Student: The target is a phage tail assembly protein from Comamonas, possibly just one domain of it: MSTDSLTPTTSINYGKTTMTDTATSQTQTLEGEEIINGRAARAITLQQSITRGAQVITKVYVRKPKSGELRGIDLGAMLNANADAIMQVLPRVTEPFLVKHEVENLDPADLLMLGMALVSFFVPKAELQ

The starting design is a 63-residue minibinder: SIDAIYRIMKKFLRMVLKLSGMEDRIEEVEKILKKYMKKNGSRIKSMRKPFEFMKEIIKKIKQ

Modelled complex:
Amino acid sequence: MSTDSLTPTTSINYGKTTMTDTATSQTQTLEGEEIINGRAARAITLQQSITRGAQVITKVYVRKPKSGELRGIDLGAMLNANADAIMQVLPRVTEPFLVKHEVENLDPADLLMLGMALVSFFVPKAELQ
Amino acid sequence: SIDAIYRIMKKFLRMVLKLSGMEDRIEEVEKILKKYMKKNGSRIKSMRKPFEFMKEIIKKIKQ
């Protein structure tokens, strides 16, 4: 299994967004907004990969939530970075879908990054200039 | 227009510090965040730099 891992660096799997960033002065980033299956999403590269049997997850997209995906969620708590609210929503909006135990075992840095990606969809565009 | 970004960053830093048993460092980390926003806030045009800053500060805290 260890010899069968794809190249172990998480950033190498990324390389499709641009030919080179240095040539174009692009505003694109790994955490930039993308379109995944017709939905806006933000790419987050995990500090600690998630292992799922032989599969290794190094990059997670956080999709812009739809109303149904927020059902039963205390939205105020979510917007104030309440950990329980964030952890309830993440399985519903991540691609690949993260399951409950994976979310509960996230490295704190990854929980922060995924949670910020989620909540940042609720920042009005005027706040970003 | 940076106030929302600052508040979000502050809330998530507090969350992670509490989950990590490091509540005693909240004031220290918030001072670092405040300096970052004072220096860089007017040039923030997307979430990219805030995300980069958050990654770096968490790495330093975990050392």

How does it sit on the target?

Tutor: The structures and outcomes here are computed, so treat them as plausible predictions that no measurement has checked. Binder helices 1 and 3 cover a largely nonpolar target helix. From helix 1, Phe12 nestles among target residues including Ile86, Leu112 and Met116, while Val16 meets target Pro108 and Leu112. From helix 3, Phe51, Met54 and Ile58 together cover target Ala109, Leu112, Met113 and Met116.

Student: What happens in the opening round, with binder changes Lys45Leu, Phe51Glu, Met54Leu and Lys59Ala?

Tutor: Predicted affinity is far lower. Phe51 lies against target Arg42, Met113, Met116 and Ala117, whereas glutamate keeps only Met113. Leu54 also loses target Met116. Trading a ring for a charge on this greasy surface is a plausible cost, though the changes aren't separated.

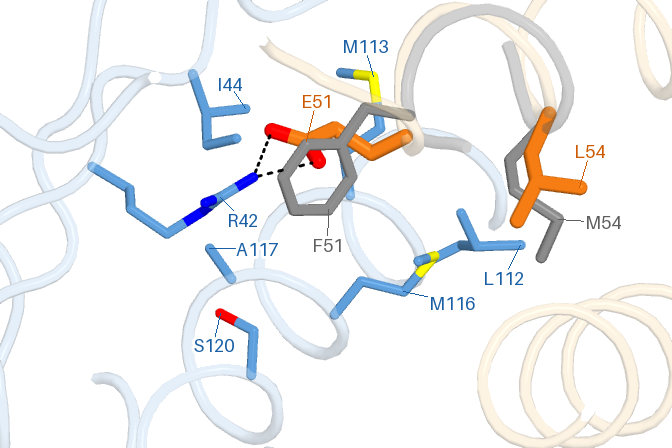
Phe51Glu and Met54Leu, with old side chains gray, new ones orange, and target residues including Leu112, Met113 and Met116 blue. The close-ups each come from a single predicted structure, whose polar contacts are dashed; a bond that most other predictions lack is treated as absent in the text.

Student: What about Phe12Ala, Val16Tyr, Phe51Glu and Lys59Ala?

Tutor: Predicted affinity is about the same, so the starting design stays. Ala12 retains only target Met116 from the ring's broad footprint, and Glu51 again sheds contacts. Tyr16, however, adds target Ala109 and may offset those losses.

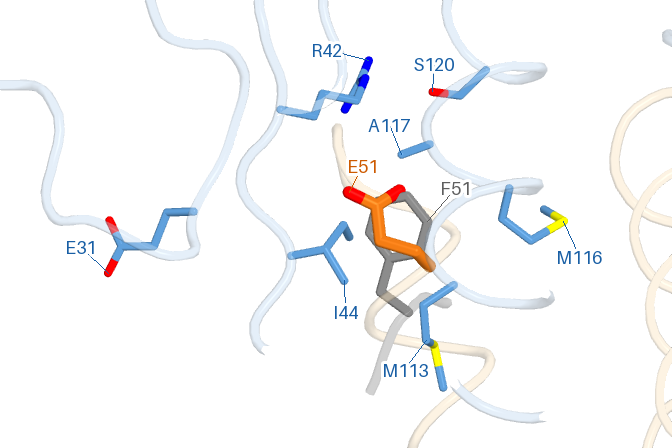
Phe51Glu near target Arg42, Ile44, Met113 and Met116.

Student: And Val16Tyr with Ile44Val?

Tutor: This is a far better predicted binder and becomes the working design. Tyr16 keeps valine's contacts with target Pro108 and Leu112 and extends to Ala109, offering a broad ring to a nonpolar patch. Binder loop residue 44 only grazes the target before and after, so tyrosine is the likelier contributor, though it isn't tested alone.

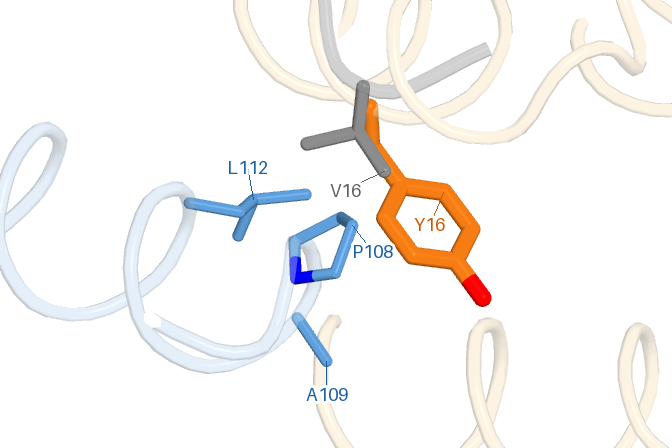
Val16Tyr beside target Pro108, Ala109 and Leu112.

Student: How do Tyr16Arg and Met54Phe fare?

Tutor: They underperform badly in silico. The binder can't be placed reliably, so there are no new contacts to read. Arginine may suit the nonpolar patch poorly, or phenylalanine may crowd target Leu112 and Met116.

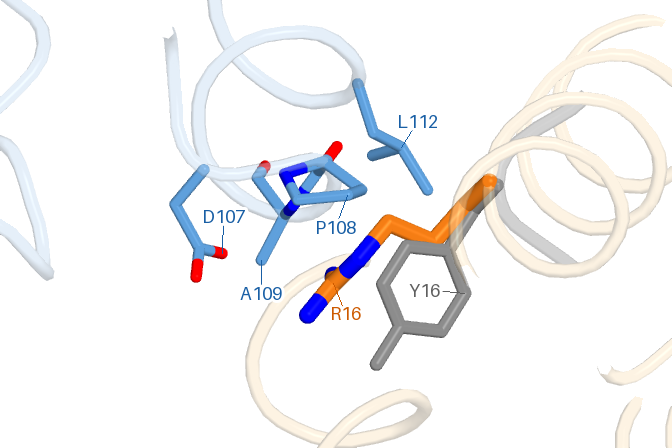
Tyr16Arg, overlaid on the earlier design's pose, near target Asp107, Pro108, Ala109 and Leu112.

Student: What comes of Leu13Trp and Leu19Thr?

Tutor: Predicted affinity is lower. In helix 1, Trp13 rests more fully on target Leu112, but the smaller, polar Thr19 gives up leucine's contact with target Pro108. A salt bridge from binder Arg48 to target Glu31 also disappears. These losses may outweigh the added packing.

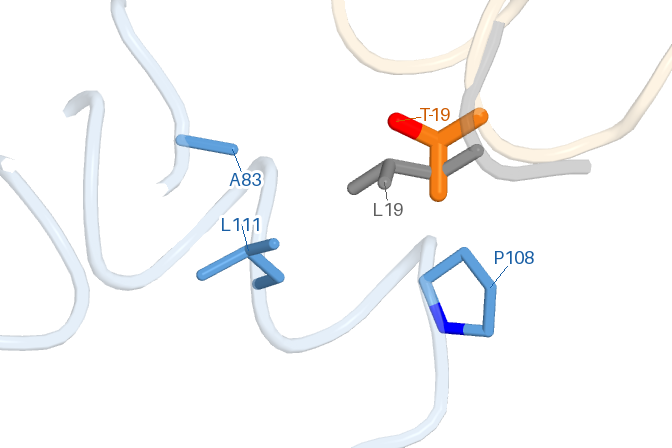
Leu19Thr near target Ala83, Pro108 and Leu111.

Student: The next round brings Lys49Glu, Met54Leu and Ile58Met. What happens?

Tutor: It outperforms the working design in silico, and all three helix 3 changes carry forward. The longer, flexible Met58 keeps target Ala109 and Leu112 and also reaches Met113, which may explain the gain. Leu54 preserves contact with target Leu112 and Met116, and position 49 stays off the interface.

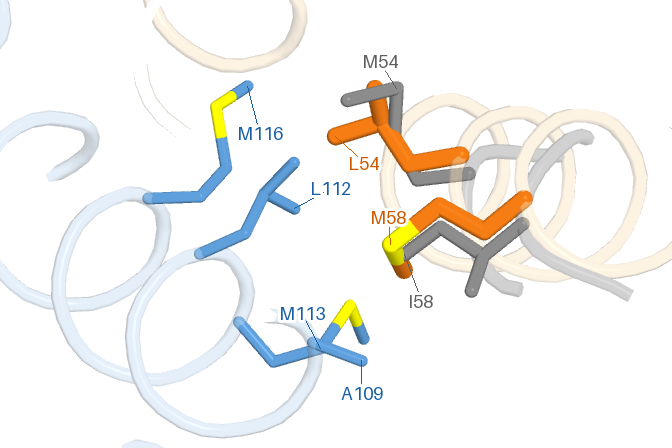
Ile58Met and Met54Leu with target Ala109, Leu112, Met113 and Met116.

Student: What about Tyr16Ala, Lys38Glu, Pro50Val and Phe51Glu?

Tutor: That gives a much poorer predicted binder. Ala16 loses target Ala109, and Glu51 holds only target Met113, while positions 38 and 50 have little or no contact. Removing both rings probably strips away too much nonpolar packing.

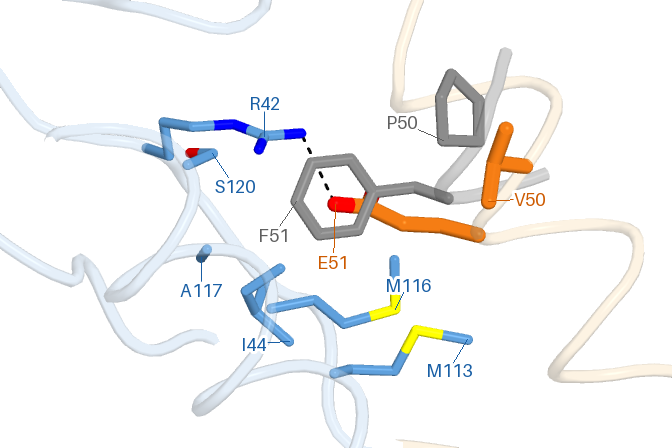
Phe51Glu and Pro50Val near target Arg42, Ile44, Met113 and Met116.

Student: And Ala4Arg with Lys31Arg?

Tutor: Predicted affinity is essentially unchanged, and neither is kept. Arg4 forms a salt bridge with target Glu127, which alanine only brushes, while position 31 in helix 2 stays clear of the target. Exposed salt bridges often add little, because water competes for the charges.

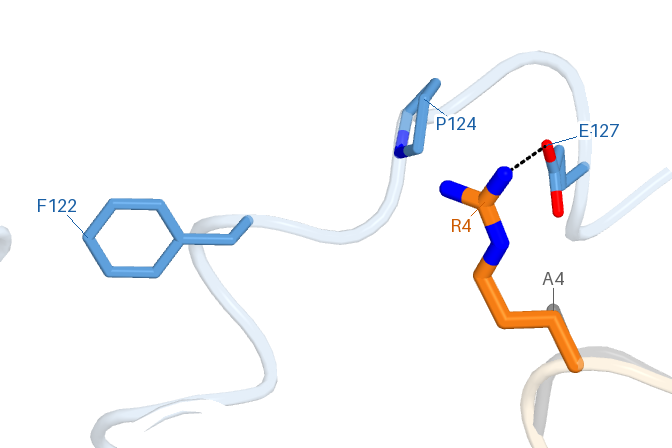
Ala4Arg near target Phe122, Pro124 and Glu127.

Student: What do Lys10Arg, Ser46Thr and Arg48Thr do?

Tutor: They roughly tie with the working design in silico, so it stays. Loop residue Thr46 gains contact with target Glu31, but position 48 only skims the target with either side chain, and position 10 remains unengaged.

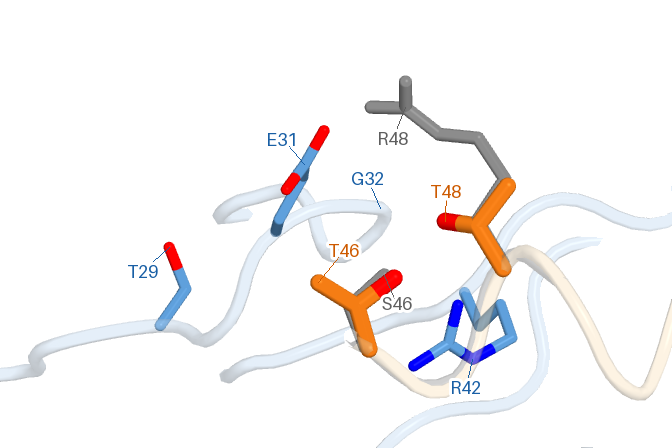
Arg48Thr and Ser46Thr near target Thr29, Glu31, Gly32 and Arg42.

Student: How about Ala4Arg, Phe51Leu, Leu54Met and Lys55Arg?

Tutor: Predicted affinity is higher, making this the working design. Arg55 keeps lysine's contact with target Met113 and adds a hydrogen bond to the backbone of target Thr45. Arg4 again pairs with target Glu127. Leu51 covers less than phenylalanine but stays nonpolar against target Met113 and Met116, and position 54 keeps its partners. Since Ala4Arg brings no clear gain earlier, the new hydrogen bond is an appealing explanation, but it isn't isolated.

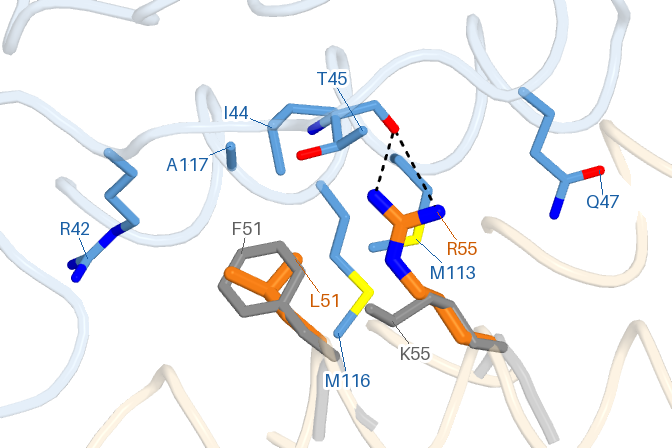
Phe51Leu and Lys55Arg with target Thr45, Met113 and Met116.

Student: What follows from Glu28Leu, Ser46Thr and Arg48Thr?

Tutor: The result is a poorer predicted binder. Arg48 now rests against target Gly32, and threonine loosens that contact. Position 28 in helix 2 lies off the interface, so any cost of leucine there isn't visible in the contacts.

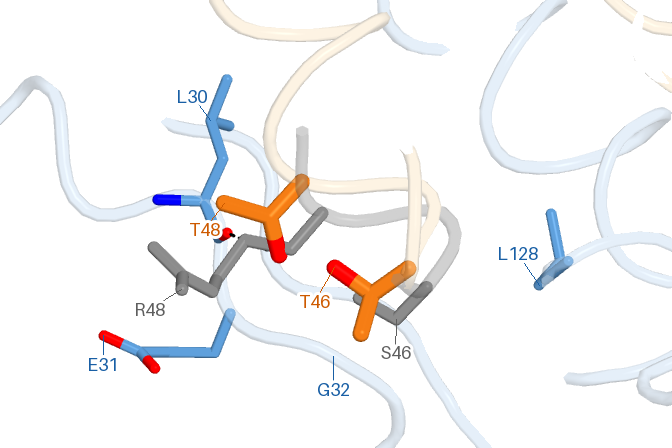
Arg48Thr and Ser46Thr near target Glu31, Gly32 and Leu128.

Student: And Ser1His, Val44Trp and Arg48His?

Tutor: This round underperforms in silico. His1 loses serine's backbone-to-backbone hydrogen bond with target Glu127, and His48 lets go of target Gly32. Despite its bulk, Trp44 still only grazes target Leu128, apparently offering little in return.

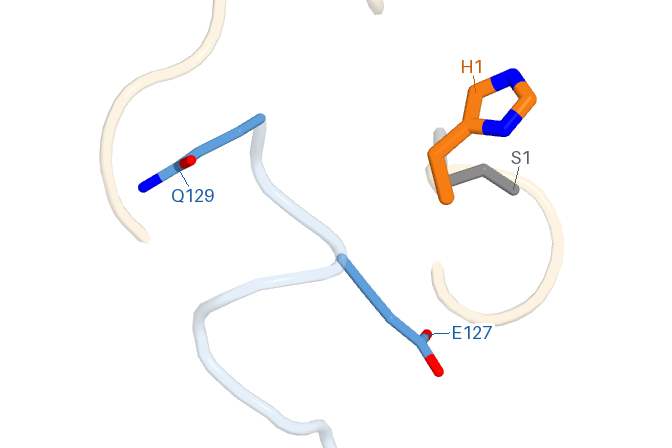
Ser1His near target Glu127 and Gln129.

Student: What about Ser1Tyr, Ile8Tyr and Lys11Tyr?

Tutor: Predicted affinity is much lower. Tyr8 adds target Leu79 and Val123, but position 1 loses its hydrogen bond to target Glu127, and position 11 its bond to target Asn80. Binder Arg4's salt bridge goes too. The bulky rings seem to disrupt polar contacts worth more than the extra packing.

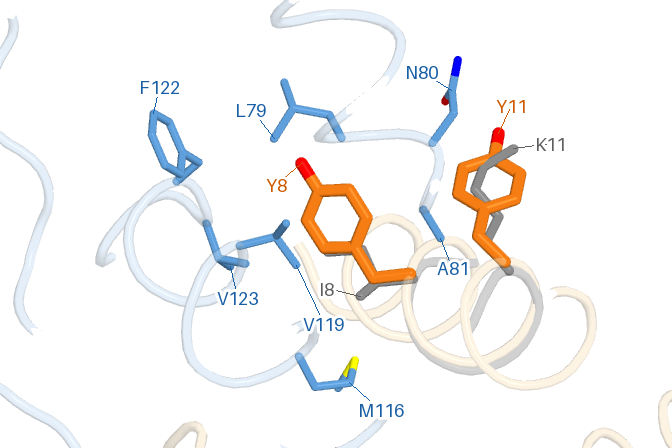
Ile8Tyr and Lys11Tyr near target Leu79, Asn80, Val119 and Val123.

Student: How do Leu13Glu, Tyr16Asp and Met47Arg turn out?

Tutor: They make a far poorer predicted binder, with no dependable placement on the target. Beforehand, Leu13 and Tyr16 sit by target Leu112, and Met47 meets target Arg42, Ser120 and Val123. Burying acids, or bringing arginine close to another arginine, could each be costly.

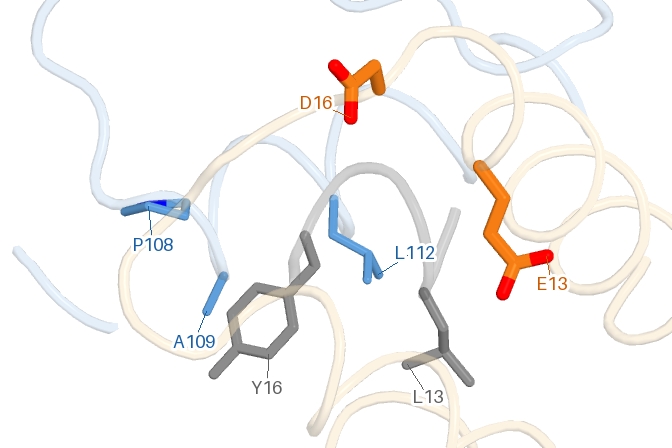
Tyr16Asp and Leu13Glu, overlaid on the earlier design's pose, near target Pro108, Ala109 and Leu112.

Student: And Tyr6Phe with Ser42Gly?

Tutor: The pair underperforms in silico. Neither binder position engages the target before or after, so contacts don't explain it. Glycine might destabilize helix 2.

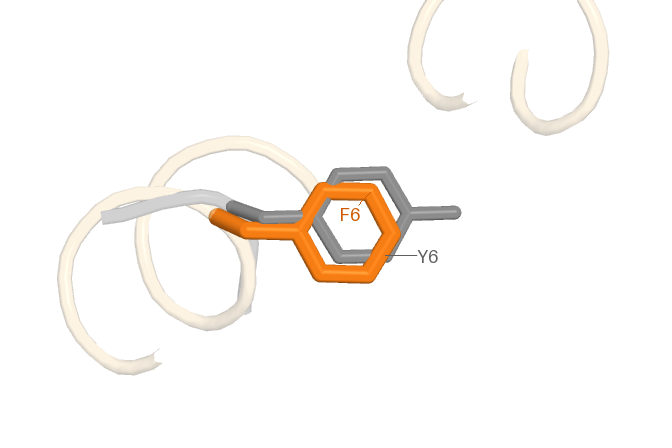
Tyr6Phe, with no target residue close enough to draw.

Student: What happens with Arg4Lys and Ser46Val?

Tutor: Predicted affinity is lower. Lys4 still touches target Glu127 but loses the salt bridge, perhaps because it lacks arginine's reach and forked tip. Val46 also loses a faint contact with target Leu128, so either change could be responsible.

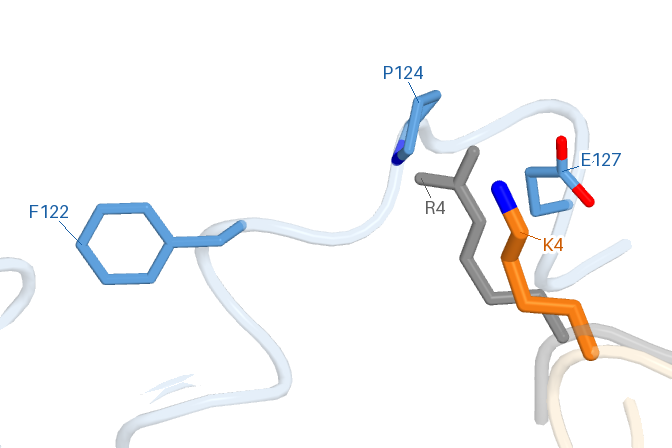
Arg4Lys near target Phe122, Pro124 and Glu127.

Student: What about Ser46Thr and Met54Leu?

Tutor: This is a comparable predicted binder, and the working design stays. Thr46 picks up target Glu31, while Leu54 covers target Leu112 and Met116 as methionine does. The two nonpolar side chains look interchangeable here.

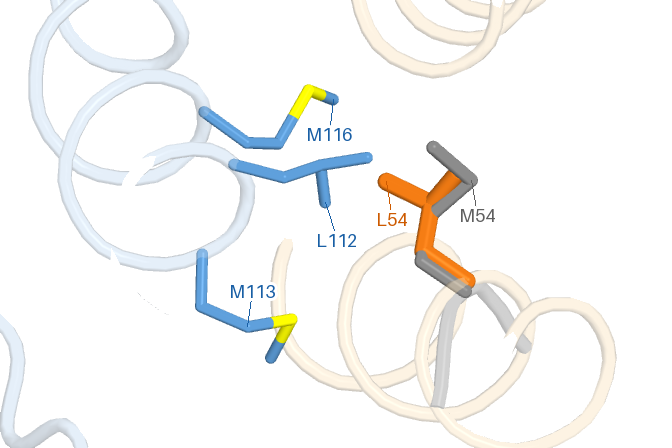
Met54Leu beside target Leu112, Met113 and Met116.

Student: And Ser1Tyr, Lys11His and Ser20Phe?

Tutor: They underperform by a wide margin in silico. His11 preserves the hydrogen bond to target Asn80, but the binder shifts. Phe20 settles against target Pro108 while binder Leu19 loses it, and both the backbone hydrogen bond and the salt bridge to target Glu127 vanish. Large rings at both ends of helix 1 may push it out of place.

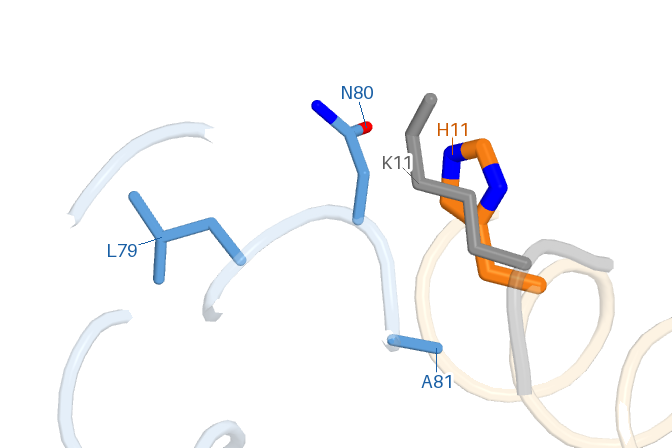
Lys11His near target Leu79, Asn80 and Ala81.

Student: Which design comes out best overall?

Tutor: The working design from round ten: SIDRIYRIMKKFLRMYLKLSGMEDRIEEVEKILKKYMKKNGSRVKSMREPLEFMREIMKKIKQ

It carries Ala4Arg, Val16Tyr, Ile44Val, Lys49Glu, Phe51Leu, Lys55Arg and Ile58Met, with position 54 back to methionine. It is a far better predicted binder than the start, and its interface is modelled with confidence.

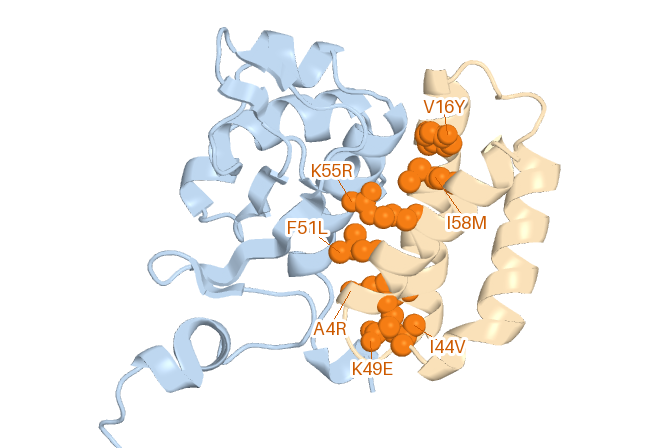
The final complex, with the target pale blue, the binder pale orange and side chains that differ from the start as orange spheres.

Student: So what does this target want from a binder?

Tutor: The predictions favor nonpolar coverage of the target helix from Pro108 to Val119. Binder helix 1 supplies aromatic rings at Phe12 and Tyr16, flanked by Ile8, Met15 and Leu19. Helix 3 supplies leucine or phenylalanine at 51, methionine or leucine at 54, and methionine at 58.

Around that core, they favor polar links from binder Ser1 and Arg4 to target Glu127, binder Lys11 to target Asn80, and binder Arg55 to the backbone of target Thr45. They disfavor designs with a charge at binder position 16, glutamate at 51, or bulky rings at the N-terminus. Because the changes come in groups, each of these preferences remains an inference.